User: The target is a bacterial acetyltransferase.

Target sequence: MDDAEIIIGNNVMFAPNVTISTAGHPVHPDLRHTQQQFSLPVIIEDGVWLGSGVIINPGVTIGKNSVIGAGSVVNRSIPPNVVAAGVPCRVLRDITDEDKNKYQIYTGQ

Starting minibinder: MITLKIEGPFILGGKKFSSVTVEVDDKDEEVQVVRKSLDDPNKEYIIRFPKENGALKLEAEEKKN

This is the structural model for those sequences.
Amino acid sequence: MDDAEIIIGNNVMFAPNVTISTAGHPVHPDLRHTQQQFSLPVIIEDGVWLGSGVIINPGVTIGKNSVIGAGSVVNRSIPPNVVAAGVPCRVLRDITDEDKNKYQIYTGQ
Amino acid sequence: MITLKIEGPFILGGKKFSSVTVEVDDKDEEVQVVRKSLDDPNKEYIIRFPKENGALKLEAEEKKN
């Protein structure tokens, strides 16, 4: 009943097979085996581009304009204006003015 | 086909909606679903999932009439 919300900003782009979840179970088995469940909000700020197959875990914020590379599992918040990727997802670099010289930004395979 | 799974209530354009899973076929330019906002059961919204360059965007607008 108290499900946390997924807040989706303007101009967010979702490549194929993106999954966003706010619910999960505690890692510790004593808590999980008592059927405990948590719900944590997800915030995807304006202009974010989520690559193909990205999975967004509960409780993360993806900062404005950031790009999440294909196949990533985002288990912690990502600052704005970066390229991040991986399992688990980590910041790879800032988006900079040099990216204006690229006609195509490839963040997946 | 583009699949998007939003597994939880979501806020789009200031309106709260129940979870959604959509599939947009390669032949289609968008999918639309009609939902009542969780906050305002007297109004229906069209949630649009247009394809733009191989990705989906999300838009919601109040359904007229």
């Amino acid at each position: 009943m108290d499900d946390a919300e997924i807040i989706i900003g303007n101009n967010v782009m979702f490549a194929p097979n993106v999954t966003i979840s706010t619910a999960g179970h505690p890692v510790h088995p004593d808590l999980r085996h008592t059927q405990q469940q948590f719900s944590l909000p997800v915030i995807i700020e304006d202009g974010v581009w989520l690559g193909s197959g990205v999975i967004i875990n509960p409780g993360v914020t993806i900062g404005k304009n950031s790009v999440i590379g294909a196949g990533s599992v985002v288990n912690r918040s990502i600052p704005p204006n970066v390229v991040a990727a991986g399992v688990p997802c980590r910041v790879l670099r800032d988006i900079t003015d040099e990216d204006k010289n690229k006609y195509q930004i490839y963040t997946g395979q | 086909m583009i699949t998007l799974k939003i597994e939880g209530p979501f806020i789009l354009g200031g309106k709260k909606f129940s979870s959604v899973t959509v599939e947009v076929d390669d032949k289609d330019e968008e999918v639309q679903v009609v939902r009542k906002s969780l906050d305002d059961p007297n109004k229906e919204y069209i949630i649009r999932f247009p394809k733009e360059n191989g990705a989906l965007k999300l838009e919601a607008e109040e359904k007229k009439n």

Advisor: Every structure and binding outcome here is a prediction, with nothing measured.

User: The first round puts asparagine in place of binder Lys16, which forms a salt bridge with target Glu5. What happens?

Advisor: It is a large predicted loss. Asparagine hydrogen-bonds to target Glu5, but a short, neutral side chain probably cannot make up for the charge pairing.

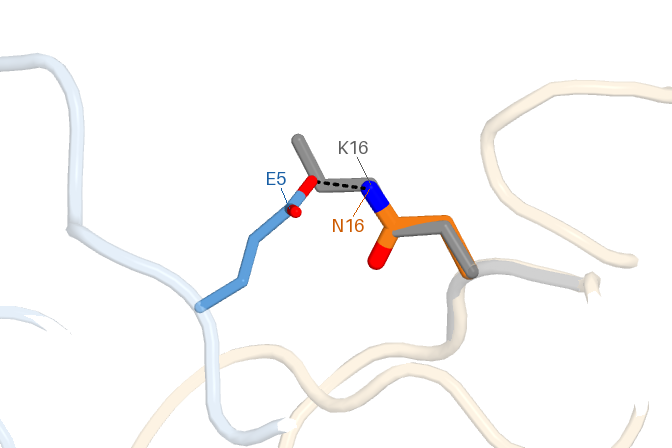
Asparagine (orange) in place of Lys16 (gray), with target Glu5 (blue). Dashes in these pictures mark polar contacts in a single prediction; only those that persist from model to model count as bonds in the text.

User: What about tyrosine in place of Leu56, whose backbone hydrogen-bonds to target Phe14?

Advisor: That is computed to be strongly unfavorable. No reliable bound arrangement emerges, so crowding by the larger ring is only a guess.

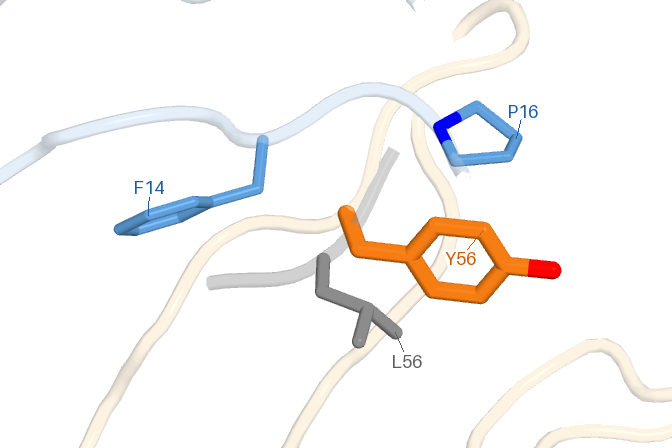
Tyrosine in place of Leu56, with target Phe14 and Pro16.

User: And aspartate in place of Ser37, a loop residue without lasting target contact?

Advisor: This is a predicted gain, and the variant becomes the parent sequence. Aspartate also makes no lasting contact, so the interface does not explain it.

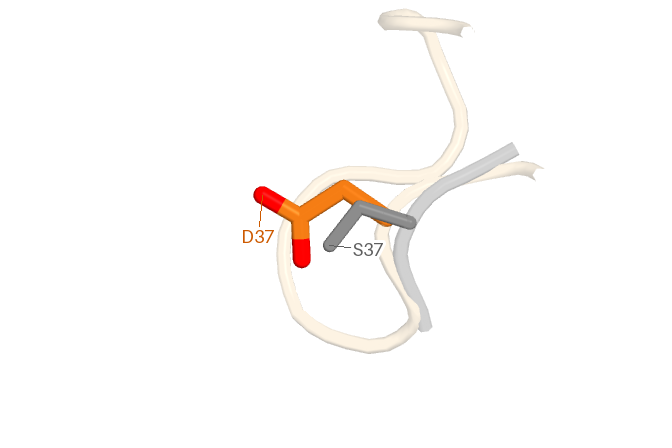
Aspartate in place of Ser37, with no target residue nearby.

User: Next come methionine in place of Leu4, tryptophan in place of Ile11 and isoleucine in place of Leu56.

Advisor: Binder Leu4 rests against target Phe14 and Val18. Binder Ile11 touches target Glu5 and Ile7 and pairs its backbone with target Ile6 and Ile8, while binder Leu56 pairs with target Phe14.

The variant is far less likely to bind, by the model. The binder shifts: methionine meets target Ile6 and Ile8, tryptophan pairs with target Val12 and Phe14, and isoleucine with target Ile20. Together they seem to disfavor the original strand alignment.

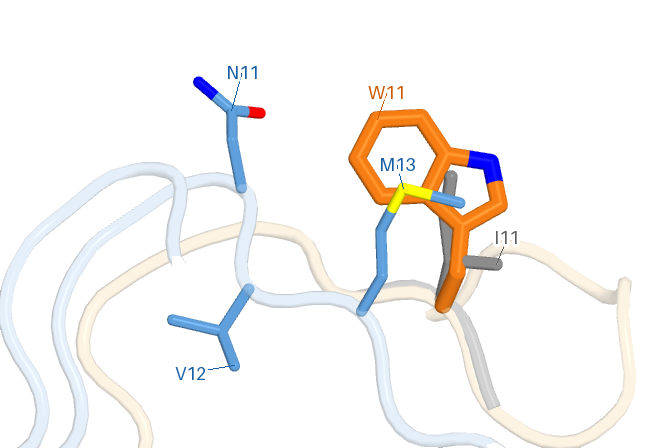
Tryptophan in place of Ile11, with the old binder overlaid on the new pose beside target Asn11, Val12 and Met13.

User: How about glutamate in place of Lys5, histidine in place of Glu7 and leucine in place of Ile11?

Advisor: Binder Lys5 and Glu7 both touch target Thr19 and pair with the backbone of target Ile20. The lysine also pairs with target Val18, and the glutamate touches target Ser21. Binder Ile11 lies against target Glu5 and Ile7.

The result is a predicted loss. Positions 5 and 11 keep their contacts, histidine leaves target Thr19 and adds a backbone bond to target Thr22, and binder Pro9 loses target Glu5. This round alone cannot apportion the blame.

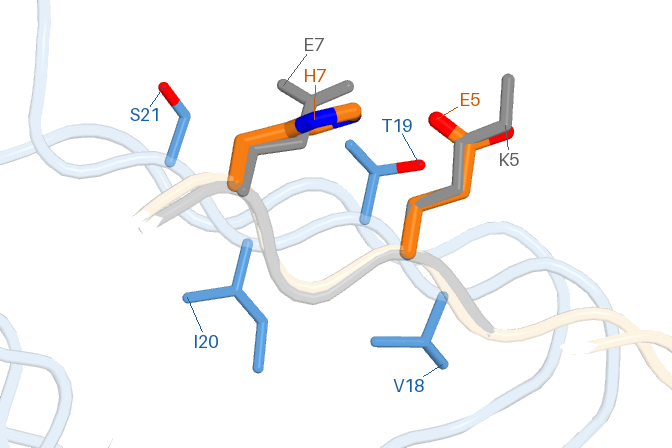
Histidine in place of Glu7 and glutamate in place of Lys5, with target Val18 through Ser21.

User: What follows from isoleucine in place of both Thr3 and Leu4, with valine in place of Ile11?

Advisor: Binder Thr3 hydrogen-bonds to target Asn17, binder Leu4 sits on target Phe14 and Val18, and binder Ile11 on target Glu5 and Ile7. The combination is computed to be very unfavorable. It yields no trustworthy complex. Altered side-chain shapes may spoil the fit, but no replacement is isolated.

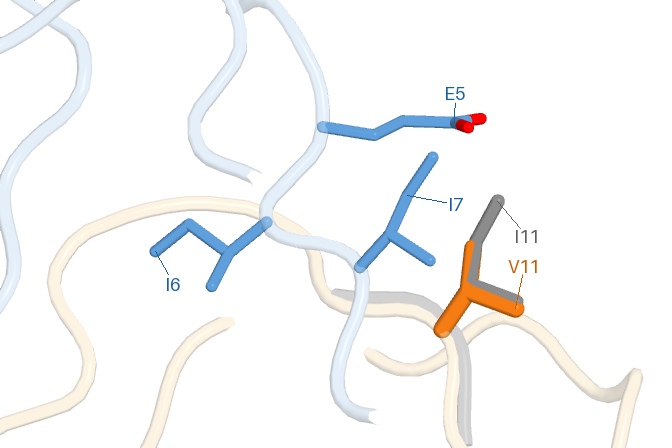
Valine in place of Ile11, with target Glu5, Ile6 and Ile7.

User: Consider methionine in place of Lys5, proline in place of Glu7 and phenylalanine in place of Leu58. The lysine and glutamate flank target Thr19, and the leucine touches target Phe14.

Advisor: A large predicted loss follows, and the binder cannot be placed with confidence. Proline lacks the backbone amide hydrogen used in strand pairing, which could matter, though the other replacements may contribute.

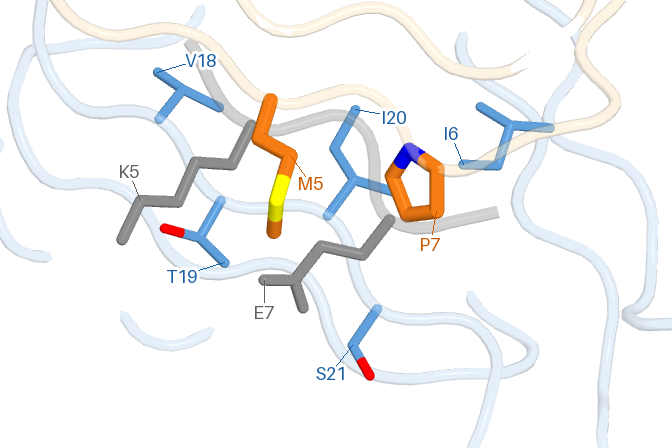
Proline in place of Glu7 and methionine in place of Lys5, with target Ile6 and Val18 through Ser21.

User: What does methionine in place of Ile2 do? The isoleucine leans on target Pro16.

Advisor: It is computed to be favorable and joins the parent sequence. Methionine keeps that contact, and binder Lys57 now reaches target Asn11. A flexible, unbranched side chain may settle more easily against the proline ring.

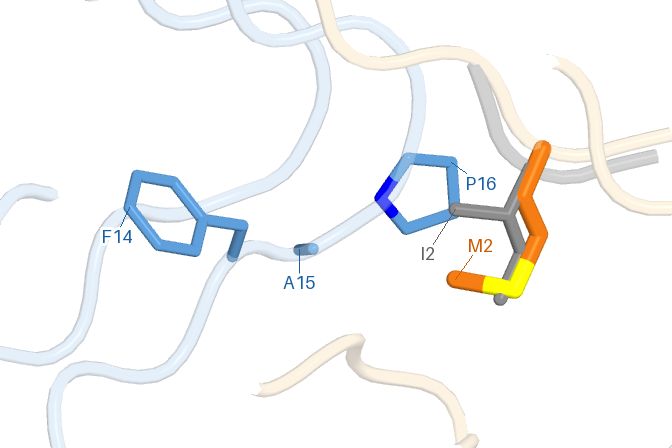
Methionine in place of Ile2, with target Phe14, Ala15 and Pro16.

User: And phenylalanine in place of Leu58 alone, where the leucine meets target Phe14?

Advisor: By the model, binding becomes much less likely. The ring touches target Phe14 and Ile8, but binder Leu12 loses its contact with that isoleucine. The added bulk seems to displace a useful neighbor.

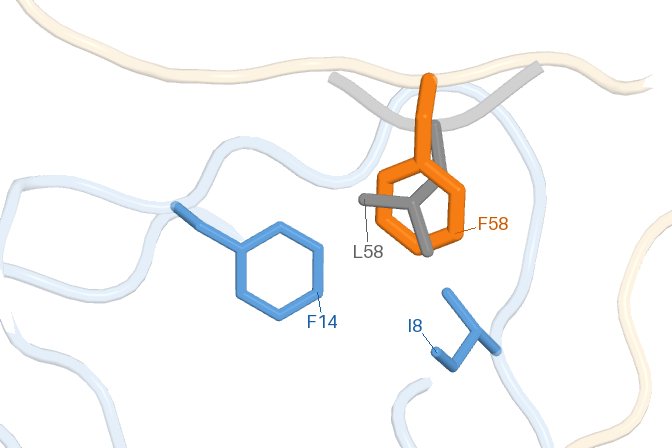
Phenylalanine in place of Leu58, with target Ile8 and Phe14.

User: What about arginine in place of Pro9? This loop residue touches target Asp3 and Glu5 and bonds to the backbone of target Ile6.

Advisor: The prediction is essentially unchanged, so proline stays. Arginine keeps the backbone bond, touches target Asp2, hydrogen-bonds to the backbone of target Asp3 and forms a salt bridge with target Glu5. Losing proline's rigidity may offset those additions.

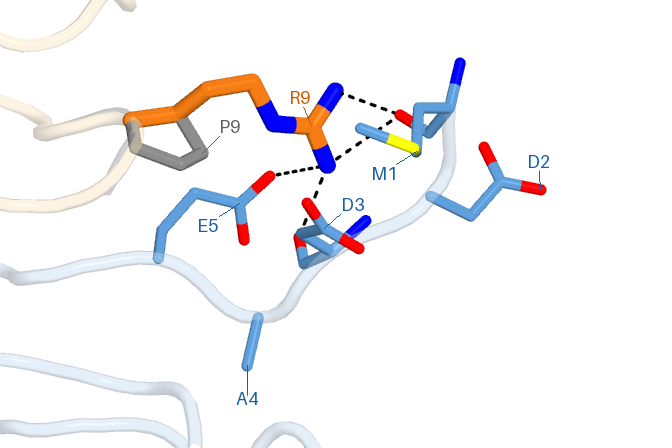
Arginine in place of Pro9, with target Met1 through Glu5.

User: Take glutamate in place of Lys5 by itself. The lysine lies over target Thr19 and pairs with target Val18 and Ile20.

Advisor: That is computed to be unfavorable. Glutamate keeps those contacts and hydrogen-bonds to target Thr19, but binder Glu7 loses its hydrogen bond to target Ser21. Repulsion between the neighboring binder glutamates is a plausible cause.

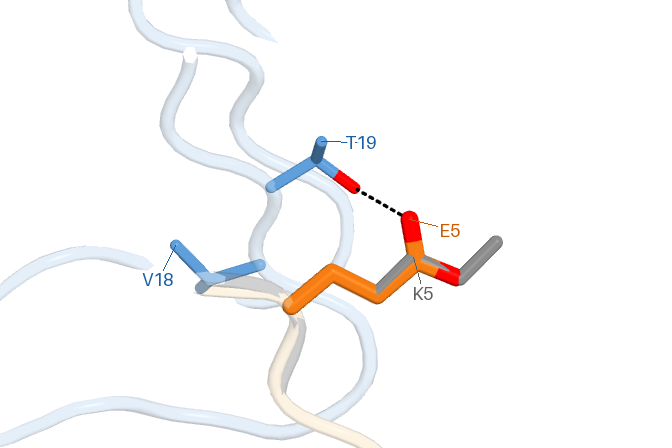
Glutamate in place of Lys5, with target Val18 and Thr19.

User: And only leucine in place of Ile11, which rests on target Glu5 and Ile7?

Advisor: It brings a predicted loss. The local contacts survive, although binder Lys57 loses target Asn11. Isoleucine branches close to the backbone and favors strands, so it may support this pairing better.

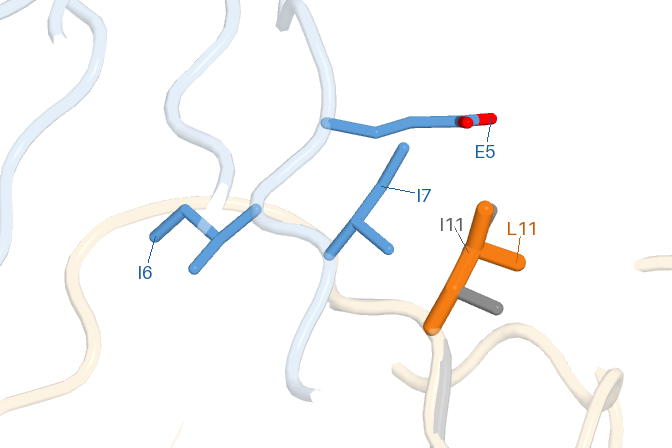
Leucine in place of Ile11, with target Glu5, Ile6 and Ile7.

User: Another round has lysine in place of Thr3, leucine in place of Glu7 and asparagine in place of Thr21.

Advisor: Binder Thr3 hydrogen-bonds to target Asn17 and binder Glu7 to target Ser21, while binder Thr21 has no stable target partner. Predicted binding stays about level, and the parent sequence stands. Both side-chain hydrogen bonds disappear, as does binder Lys57's contact with target Asn11. Backbone pairing persists and leucine still covers target Thr19 and Ser21, which suggests these features matter more.

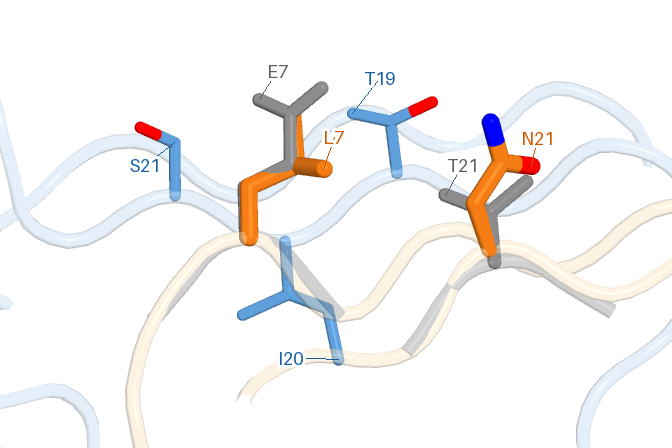
Leucine in place of Glu7 and asparagine in place of Thr21, with target Thr19, Ile20 and Ser21.

User: How does valine in place of Ala55 fare? The alanine touches target Met13.

Advisor: It is computed to be roughly neutral and is not kept. Valine additionally reaches target Phe14 and Ala15, and binder Thr3 gains a backbone hydrogen bond to target Asn17, but binder Lys57 loses target Asn11. These changes may cancel.

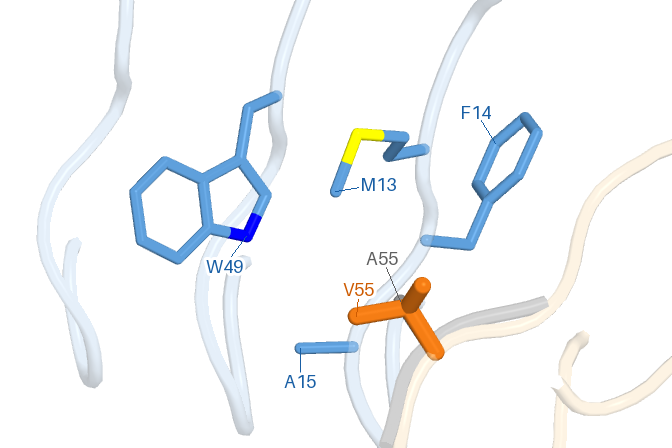
Valine in place of Ala55, with target Met13, Phe14, Ala15 and Trp49.

User: What of proline in place of Ser19, glutamate in place of Asp25 and valine in place of Ala60? None of the old residues consistently touches the target.

Advisor: The variant is more likely to bind, by the model, and becomes the parent sequence. The new residues also stay off the target, so contacts give no explanation. Proline might stiffen its loop and valine might suit its strand, but no single replacement can be credited.

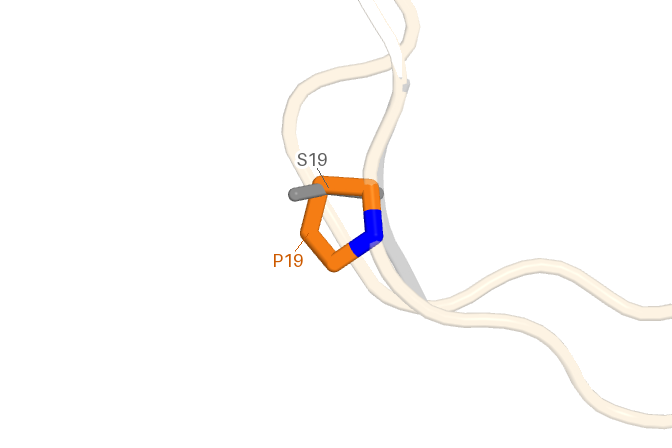
Proline in place of Ser19, with no target residue nearby.

User: Now take phenylalanine in place of Ile11, leucine in place of Ala55 and isoleucine in place of Leu56.

Advisor: Binder Ile11 touches target Glu5 and Ile7, binder Ala55 meets target Met13, and binder Leu56 pairs with target Phe14. The predicted loss is large. Those contacts remain, and leucine extends to target Phe14, Ala15 and Trp49, while binder Lys57 loses target Asn11. Strain from the new shapes is possible, but the contacts hardly explain so large a drop.

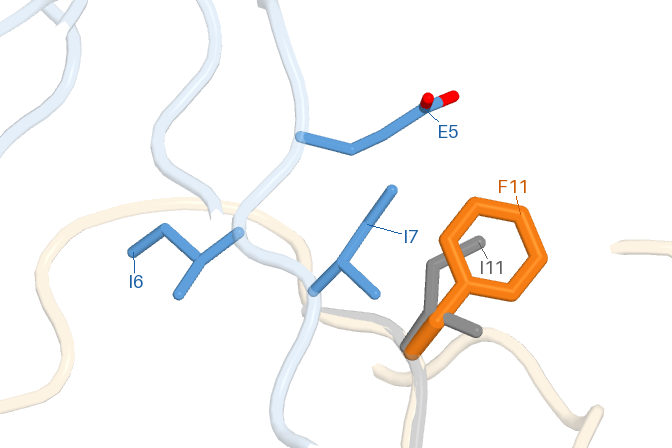
Phenylalanine in place of Ile11, with target Glu5, Ile6 and Ile7.

User: Which design comes out best overall?

Advisor: It is this one: MMTLKIEGPFILGGKKFSPVTVEVEDKDEEVQVVRKDLDDPNKEYIIRFPKENGALKLEVEEKKN

It carries methionine in place of Ile2, proline in place of Ser19, glutamate in place of Asp25, aspartate in place of Ser37 and valine in place of Ala60. It shows a large predicted gain over the start, with a confidently modelled interface.

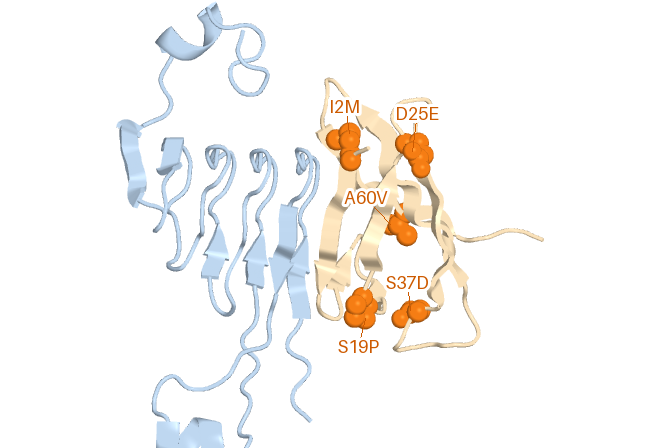
The final complex, with the target pale blue, the binder pale orange and the changed side chains as orange spheres.

User: What does this target want from a binder?

Advisor: The predictions favor backbone pairing along several stretches: binder positions 3, 5 and 7 with target Asn17, Val18 and Ile20, positions 9 and 11 with target Ile6 and Ile8, and position 56 with target Phe14.

Around that framework, they favor methionine at binder position 2 against target Pro16, isoleucine at 11, lysine at 16 opposite target Glu5, and leucine at 58 against target Phe14. Leucine also fares best at 56 and 4, though 4 changes only in combinations. Positions 3, 7, 9 and 55 tolerate some alternatives, and replacements outside the interface can help.

They argue against aromatic rings at binder positions 56 and 58, glutamate at 5, leucine at 11 and asparagine at 16. Extra contacts alone do not ensure a predicted gain.